Student: A phenylalanine in a loop of the target, stonustoxin subunit beta from Gadoidei, offers its aromatic ring to a helix of our 94-residue minibinder.

The target sequence is: MAVDACGLTLDPNTAHTLLSLSGDHRKGMKVKKDRSYPDHPERFTHRHQVLCREGLTGRCYWEVEREGTVEIGVTYRGITRRGGNAENTLGQNDKSWCLNCSDGHYVAYYNFISTVIHLPPPFSTRVGVYLDRPAGSLSFYRVSPGVGESSDTLTHIHTFSTTFTQEDLLPAFRFYSCDTSLSLCGL

The starting binder is: EEEIEDFSEEEIAEAMLKILVPMYLKNKNQEVFAYNTIYDVLDEFEIDDSDDNIKALKKIFKKELGVELEKYSDSFFIVSVNSKFEDYVKKELQ

Predicted starting complex, target first:
């Protein structure tokens, strides 16, 4: 697989006010105390979600490290931001695709359709995502660290197959419980 | 911070229906299907995710909608529905 690493950062203008972002915009965490960010047209007002700033083109691979249960996916930029409804919730519309990630199981969501995927131990908190826009595929992998100088192992979780339009696609994330977090990994 | 008592059970049940009806229909009208979170309702009403609030919501959904939620992970539930829920689905499709 030709890996085309994408330099990604979280876009603070999109983050719900209960999401704290690190200074380098590579880590997000759901916190108990509202951060009270200023209003912004791109901010999710009700869903605890954040987008990356960078648009995805061609073939892109990125890895996310999580603590707790999070959703990892992509969305068209046109997903709505204000209110708490299906049109602004990852996996509850035809503009977004995501994987709910926990220990040992994952749930793929698209347009209210759910698929439960179980993987046996050993568990991992690192997820790899591969977008191939020309092929119309979005794939998710469990990433298990190599020992010593051994390479990491990728275990396939799920692939969405679709025809992507020309609209901008952005990585997207959803948080649930306080103190859950995710980090965009350096590759 | 809002409290669950600040809202009627009907308001809360209707919010859940907006999520569950399309999920039920899209998952081939299955009696049991996967549901990713009770958090959609918590977020809509700006209610925190304390154990007491989650327990109260599950009680309302069972009573008002005939919907049983079994926790599968921190944010993921298996949903079971009965004929009361199916009657609501028919009404929503009118």
């Amino acid at each position: 697989m030709a890996v085309d690493a994408c330099g990604l950062t979280l876009d603070p203008n999109t983050a719900h006010t209960l999401l704290s972002l690190s200074g380098d915009h590579r880590k997000g965490m759901k916190v108990k105390k509202d951060r009270s960010y200023p209003d912004h047209p791109e901010r999710f007002t009700h869903r605890h979600q954040v987008l990356c700033r960078e648009g995805l083109t061609g073939r892109c691979y990125w890895e996310v490290e999580r603590e707790g249960t999070v959703e990892i996916g992509v969305t068209y930029r046109g997903i709505t931001r204000r209110g708490g409804n299906a049109e602004n919730t990852l996996g509850q519309n035809d503009k977004s695709w995501c994987l709910n990630c926990s220990d040992g199981h994952y749930v793929a969501y698209y347009n209210f359709i759910s698929t439960v995927i179980h993987l046996p131990p050993p568990f991992s908190t690192r997820v790899g995502v591969y977008l191939d826009r020309p092929a119309g595929s979005l794939s998710f992998y469990r990433v298990s660290p190599g020992v010593g100088e051994s390479s990491d192992t990728l275990t396939h979780i799920h692939t969405f197959s679709t025809t992507f339009t020309q609209e901008d696609l952005l990585p997207a994330f959803r948080f649930y419980s306080c103190d859950t977090s995710l980090s965009l990994c350096g590759l | 911070e809002e409290e669950i008592e600040d809202f009627s059970e009907e308001e809360i049940a209707e919010a859940m229906l907006k999520i569950l009806v399309p999920m039920y229909l899209k998952n081939k009208n299955q009696e049991v299907f996967a549901y990713n979170t009770i958090y959609d309702v918590l977020d809509e009403f700006e209610i925190d995710d304390s154990d007491d609030n989650i327990k109260a919501l599950k009680k309302i959904f069972k009573k008002e909608l005939g919907v049983e939620l079994e926790k599968y992970s921190d944010s993921f539930f298996i949903v079971s529905v009965n004929s009361k829920f199916e009657d609501y689905v028919k009404k929503e499709l009118q």

How do they fit together?

Tutor: Every structure here, and every gain, loss or tie, is a computed estimate rather than a measurement. The binder's first helix rests on that ring, target F112. Its second helix runs past target R47, R174 and Y176, and its strands lie against target H105, V107 and H118.

Student: Each candidate alters the incumbent, the best binder so far. Is D43E an upgrade?

Tutor: Yes, a predicted upgrade, and it becomes the incumbent. In the second helix, D43 packs on target H48 and forms a salt bridge with R174. Glutamate keeps these and also packs and pairs with target R47. Its extra methylene probably lets the negative charge reach both arginines.

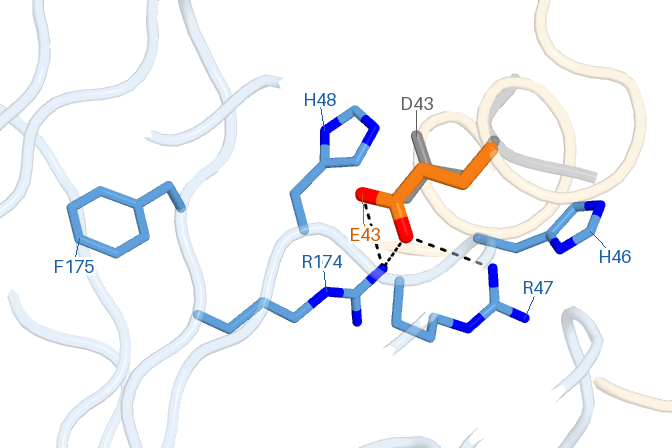
D43E near target R47, H48 and R174, with the old side chain gray, the new one orange and target residues blue. Dashes in these pictures mark polar contacts in a single prediction; the text counts only contacts that most of the models share.

Student: Is the candidate with Q30N, E44D and K55E going to bind the target worse?

Tutor: No, it is predicted to bind about equally, so the incumbent stays. Binder N30, in a loop, gains a hydrogen bond to the backbone of target S114. D44, in the second helix, pairs with target R47, which E44 only grazes. Position 55 has no lasting contact either way. Binder D40 loses its backbone hydrogen bond to R47, perhaps offsetting the gains.

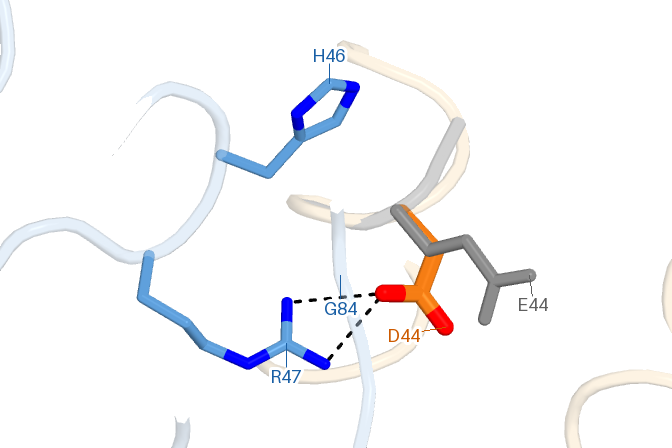
E44D beside target H46, R47 and G84.

Student: How does A34K alter the interaction?

Tutor: Its predicted strength is essentially unaltered, and the substitution is dropped. The loop alanine hardly reaches target V107, whereas lysine packs on N100 and V107 and makes a backbone hydrogen bond to Y109. But binder F76 leaves V107 and S75 leaves target Y176, so this looks like an exchange of contacts.

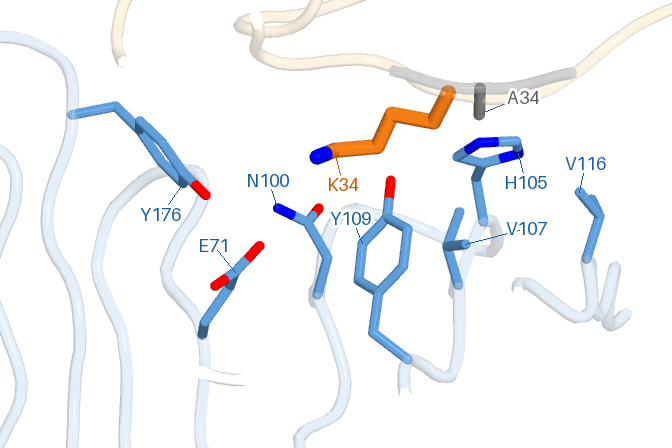
A34K near target N100, V107 and Y109.

Student: Is E44D alone an upgrade?

Tutor: No, more of a sidegrade in the predictions, so it isn't kept. The shorter acid again pairs with target R47 and packs on G84. Binder D40 and E43 already engage that arginine, so another partner may add little.

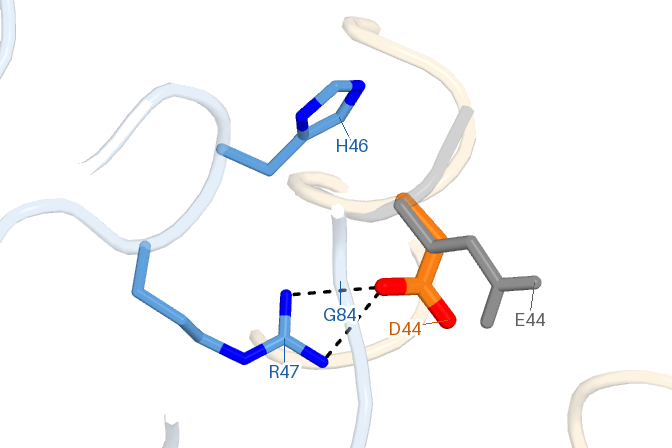
E44D with target H46, R47 and G84.

Student: Is the F76Y variant going to bind worse?

Tutor: No, about equally, by the computed estimate, and F76 stays. Either ring, on the binder's second strand, packs on target N100 and V107. The tyrosine hydroxyl adds a hydrogen bond to target E71, which may merely repay the cost of leaving water.

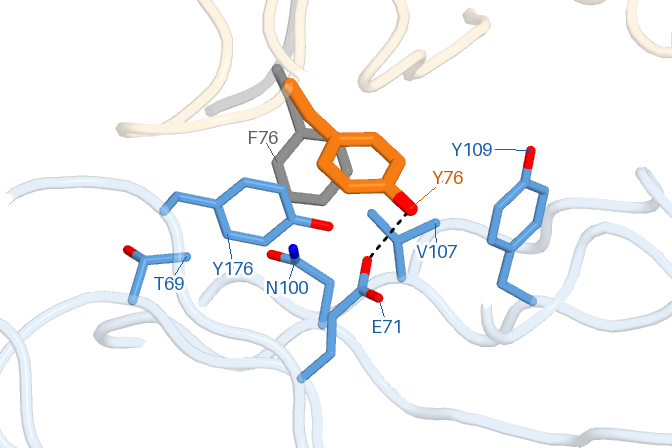
F76Y near target E71, N100 and V107.

Student: What do M23H, F33N and F77Y together do to the interaction?

Tutor: It is enhanced in the predictions, making this the incumbent. In the first helix, M23 packs on target F112, while histidine's flat ring touches both F112 and Y109. Loop position 33 and strand position 77 have no stable target contact before or after. Binder S75 also gains a hydrogen bond to target S177, and F76 reaches H105. Aromatic packing is a plausible explanation, but no substitution is isolated.

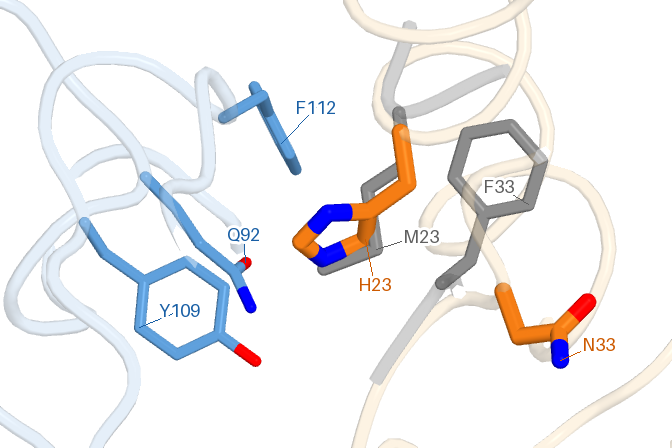
M23H and F33N, with target Q92, Y109 and F112.

Student: Is Y72T an upgrade?

Tutor: No, a predicted downgrade. Y72, on the binder's first strand, packs on target H105, and threonine holds no contact. The binder shifts, and its F76 leaves target N100 and H105. The large ring probably helps seat the strands.

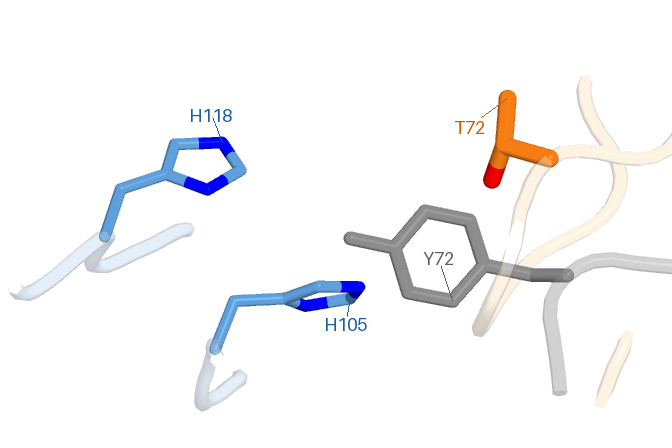
Y72T beside target H105 and H118.

Student: Will the candidate with N27S, D40E and E46R bind worse?

Tutor: Yes, far worse, according to the predictions. N27, in the first helix, hydrogen-bonds to the backbone of target F112 and S114, and the shorter serine loses that hold. In a binder loop, R46 gives up glutamate's hydrogen bond to target H46. E40 still pairs with target R174 and adds a salt bridge to R47, but the pose moves. The blame can't be divided among these changes.

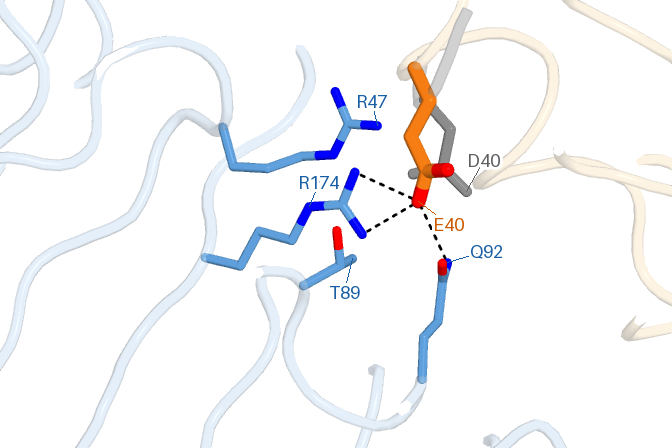
D40E among target R47, Q92 and R174.

Student: How does E43R alter the interaction?

Tutor: It is greatly diminished in the predictions. E43 pairs with target R47 and R174, and arginine would bring a positive charge to that positive patch. Repulsion is the likely cause, though the variant has no reliable placement from which to read contacts.

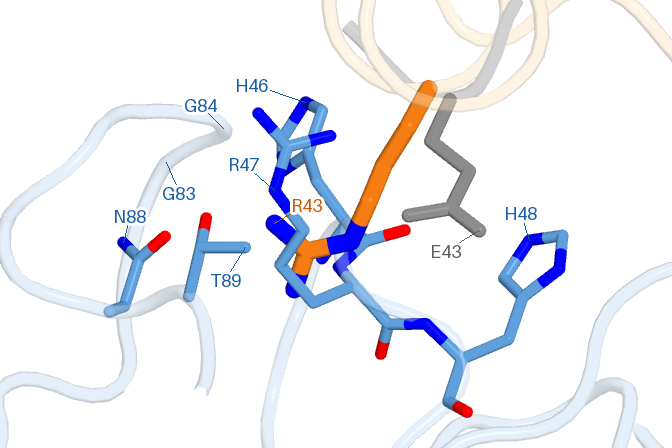
E43R laid onto the incumbent's pose, near target H46, R47 and H48.

Student: Is D40A an upgrade?

Tutor: No, it computes as a downgrade. D40, in the second helix, pairs with target R174 and hydrogen-bonds to Q92 and, through a backbone contact, R47. Alanine only brushes the arginines, and the binder shifts. This suggests that the carboxylate helps position the helix.

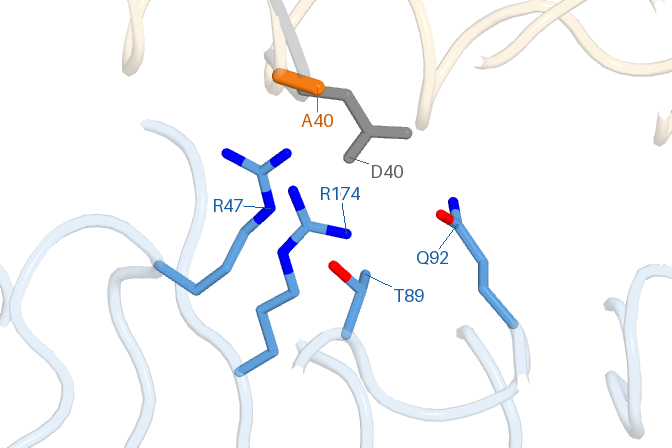
D40A near target R47, Q92 and R174.

Student: Is the variant with N27D, Y39F and E43M going to bind worse?

Tutor: Yes, its predicted binding is far worse. Binder D27 keeps a hydrogen bond to target S114 but loses the backbone bonds, plausibly because aspartate lacks asparagine's side-chain donor. In the second helix, F39 scarcely touches target Y176 and S177, where tyrosine packs. M43 packs on target H46 and H48 but cannot form salt bridges. The pose shifts, and any of these losses could contribute.

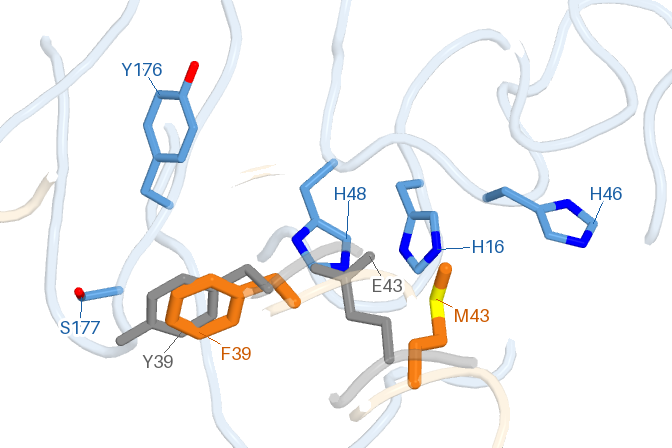
E43M and Y39F near target H46, H48, Y176 and S177, with the old binder laid onto the new pose.

Student: How do H23M, D40N and F76Y change the interaction?

Tutor: The modelled interaction is diminished. Binder M23 retains target F112 but loses Y109. N40 hydrogen-bonds to target Q92 and R174, but a neutral amide makes no salt bridge. Y76 loses contact with the target as the binder shifts. F76Y alone is neutral in an earlier incumbent, which points tentatively to the other substitutions.

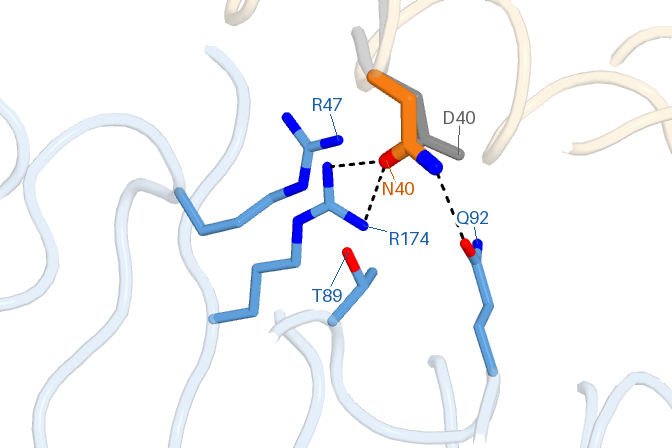
D40N with target R47, Q92 and R174.

Student: Is P22L an upgrade?

Tutor: No, the predictions make it a downgrade. Both side chains pack on target F112 from the first helix, so the local contact doesn't explain it. The pose changes, and binder F76 leaves target N100 and H105. Proline's compact, rigid ring may help set the helix's position.

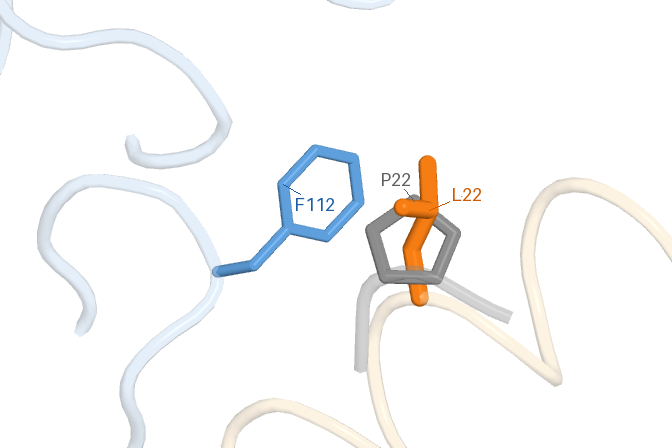
P22L against target F112.

Student: Is the D49H variant going to bind worse?

Tutor: Yes, it is expected to bind worse. The loop aspartate only skims target S177 and C178. Histidine packs on target H48 and hydrogen-bonds to K30 and the Y176 backbone. However, the binder moves, its Y39 and S75 lose target S177, and its E46 loses a hydrogen bond to H46. Accommodating the ring may cost more than it earns.

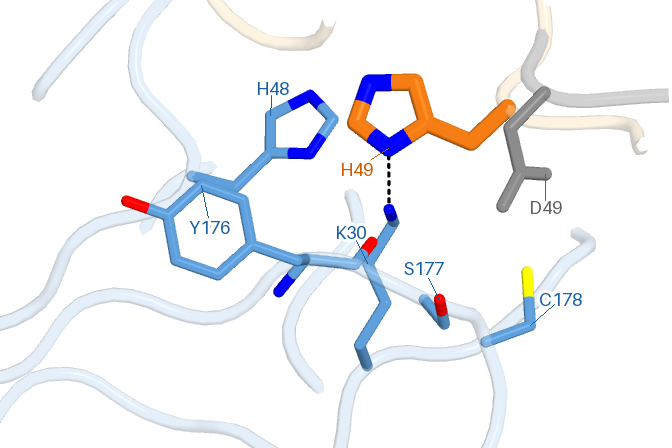
D49H near target K30, H48, Y176 and S177.

Student: What is the effect of P22N, D40N and D74A on the interaction?

Tutor: It is predicted to be diminished. Binder N22 still packs on target F112, and loop position 74 makes only glancing contact either way. N40 again trades the salt bridge with target R174 for a hydrogen bond, while binder Y72 leaves H105. The lost charge is a suspect, consistent with D40A, but it isn't isolated here.

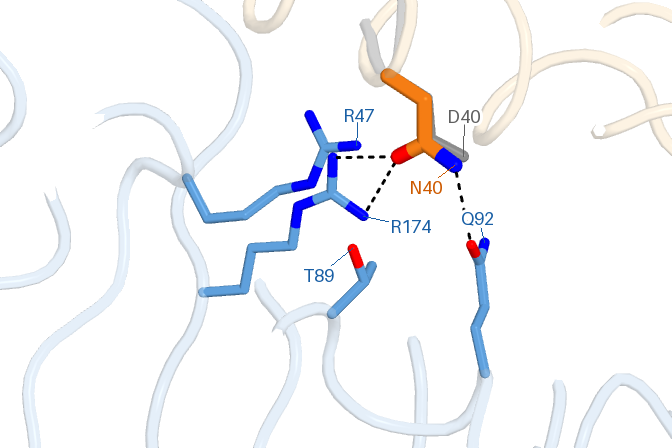
D40N beside target R47, Q92 and R174.

Student: Is the combination of Y35L, E44D and D48E an upgrade?

Tutor: Yes, a computed upgrade, and the new incumbent. In the second helix, Y35 barely reaches target Y109, whereas leucine packs on Y176. D44 pairs with target R47. Loop residue D48 has no regular partner, but the longer E48 forms a salt bridge with target K32. The pose adjusts, and binder D40 now pairs with R47 too. Since E44D alone is neutral in an earlier incumbent, the gain may come from the others or from the combination.

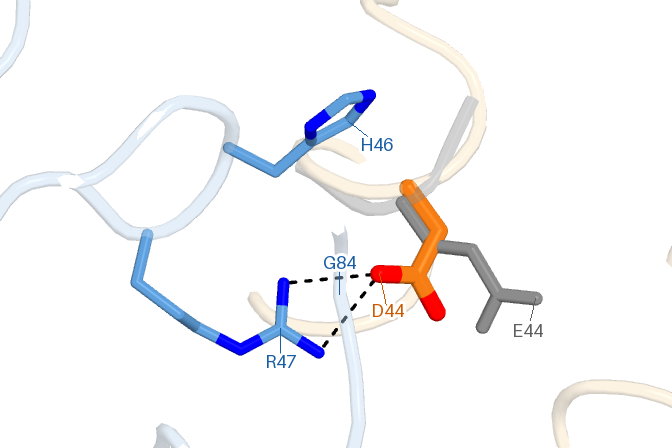
E44D next to target H46, R47 and G84.

Student: With this incumbent, is the A34K variant going to bind worse?

Tutor: Yes, far worse in the predictions. Alanine makes no lasting contact, and lysine again engages target N100, V107 and Y109. But binder L35 loses target Y176, and K26 loses its packing on F112. The substitution is neutral in the earlier setting, so its cost seems to depend on its neighbours, perhaps L35.

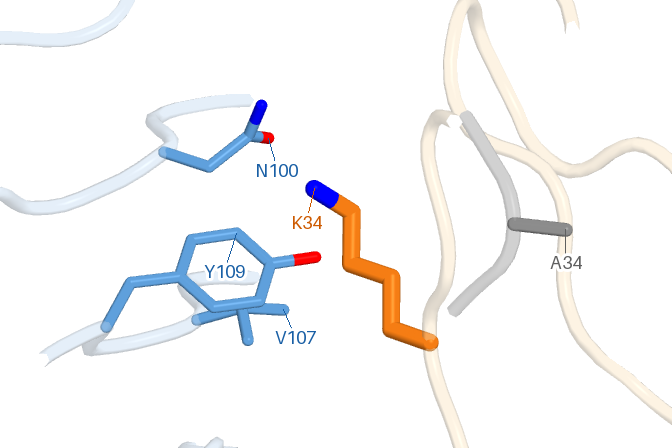
A34K near target N100, V107 and Y109, with the old binder laid onto the new pose.

Student: How do N36F, D40I and S75Q alter the interaction?

Tutor: The computed interaction is sharply diminished. In the second helix, position 36 exchanges target Y109 for T89 and Q92. I40 packs on target R47 but forfeits the salt bridges and the hydrogen bond to Q92. On the second strand, Q75 reaches further than serine, hydrogen-bonding to target N100 and S102. Binder P22 also loses target F112. A hydrocarbon beside the arginines is probably unfavorable, though the causes can't be separated.

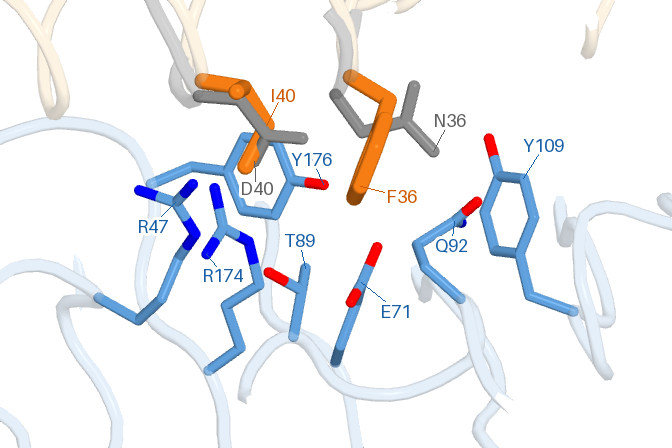
N36F and D40I near target R47, T89, Q92, Y109 and R174.

Student: Which design comes out best overall?

Tutor: The incumbent carrying M23H, F33N, Y35L, D43E, E44D, D48E and F77Y. It is predicted to bind far better than the start, with a confidently modelled interface.

Its sequence is: EEEIEDFSEEEIAEAMLKILVPHYLKNKNQEVNALNTIYDVLEDFEIEDSDDNIKALKKIFKKELGVELEKYSDSFYIVSVNSKFEDYVKKELQ

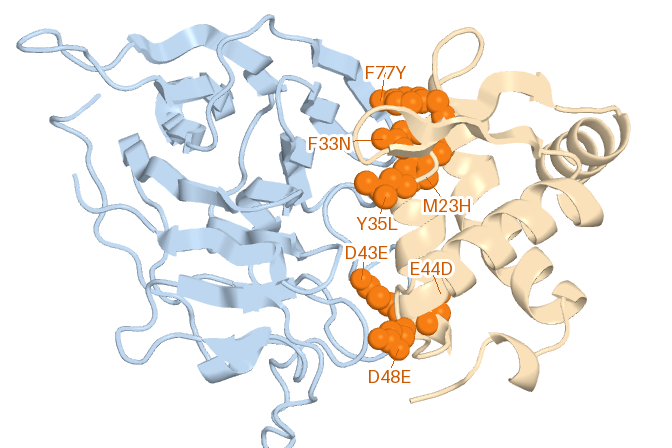
The final complex, with the target pale blue, the binder pale orange and side chains that differ from the start as orange spheres.

Student: What does this target want from a binder?

Tutor: Above all, the predictions favor acids facing target R47 and R174: glutamate at binder position 43 and aspartate at 40. D44 and E48 extend that acidic face toward target R47 and K32, though their support comes only from a combined change.

Around target F112, the favored binder has proline at 22 and histidine at 23, with K26 and N27 hydrogen-bonding to the target backbone. Binder L35 and Y39 pack on target Y176, and the aromatic Y72 and Y77 pack on H105. Of these, only P22 and Y72 have the backing of single substitutions.

The predictions disfavor a positive charge at binder position 43, removing the acid at 40, shrinking Y72 to threonine and putting leucine at 22. They also argue against histidine at 49 and, in the final design, lysine at 34, both of which gain local contacts while established ones are lost.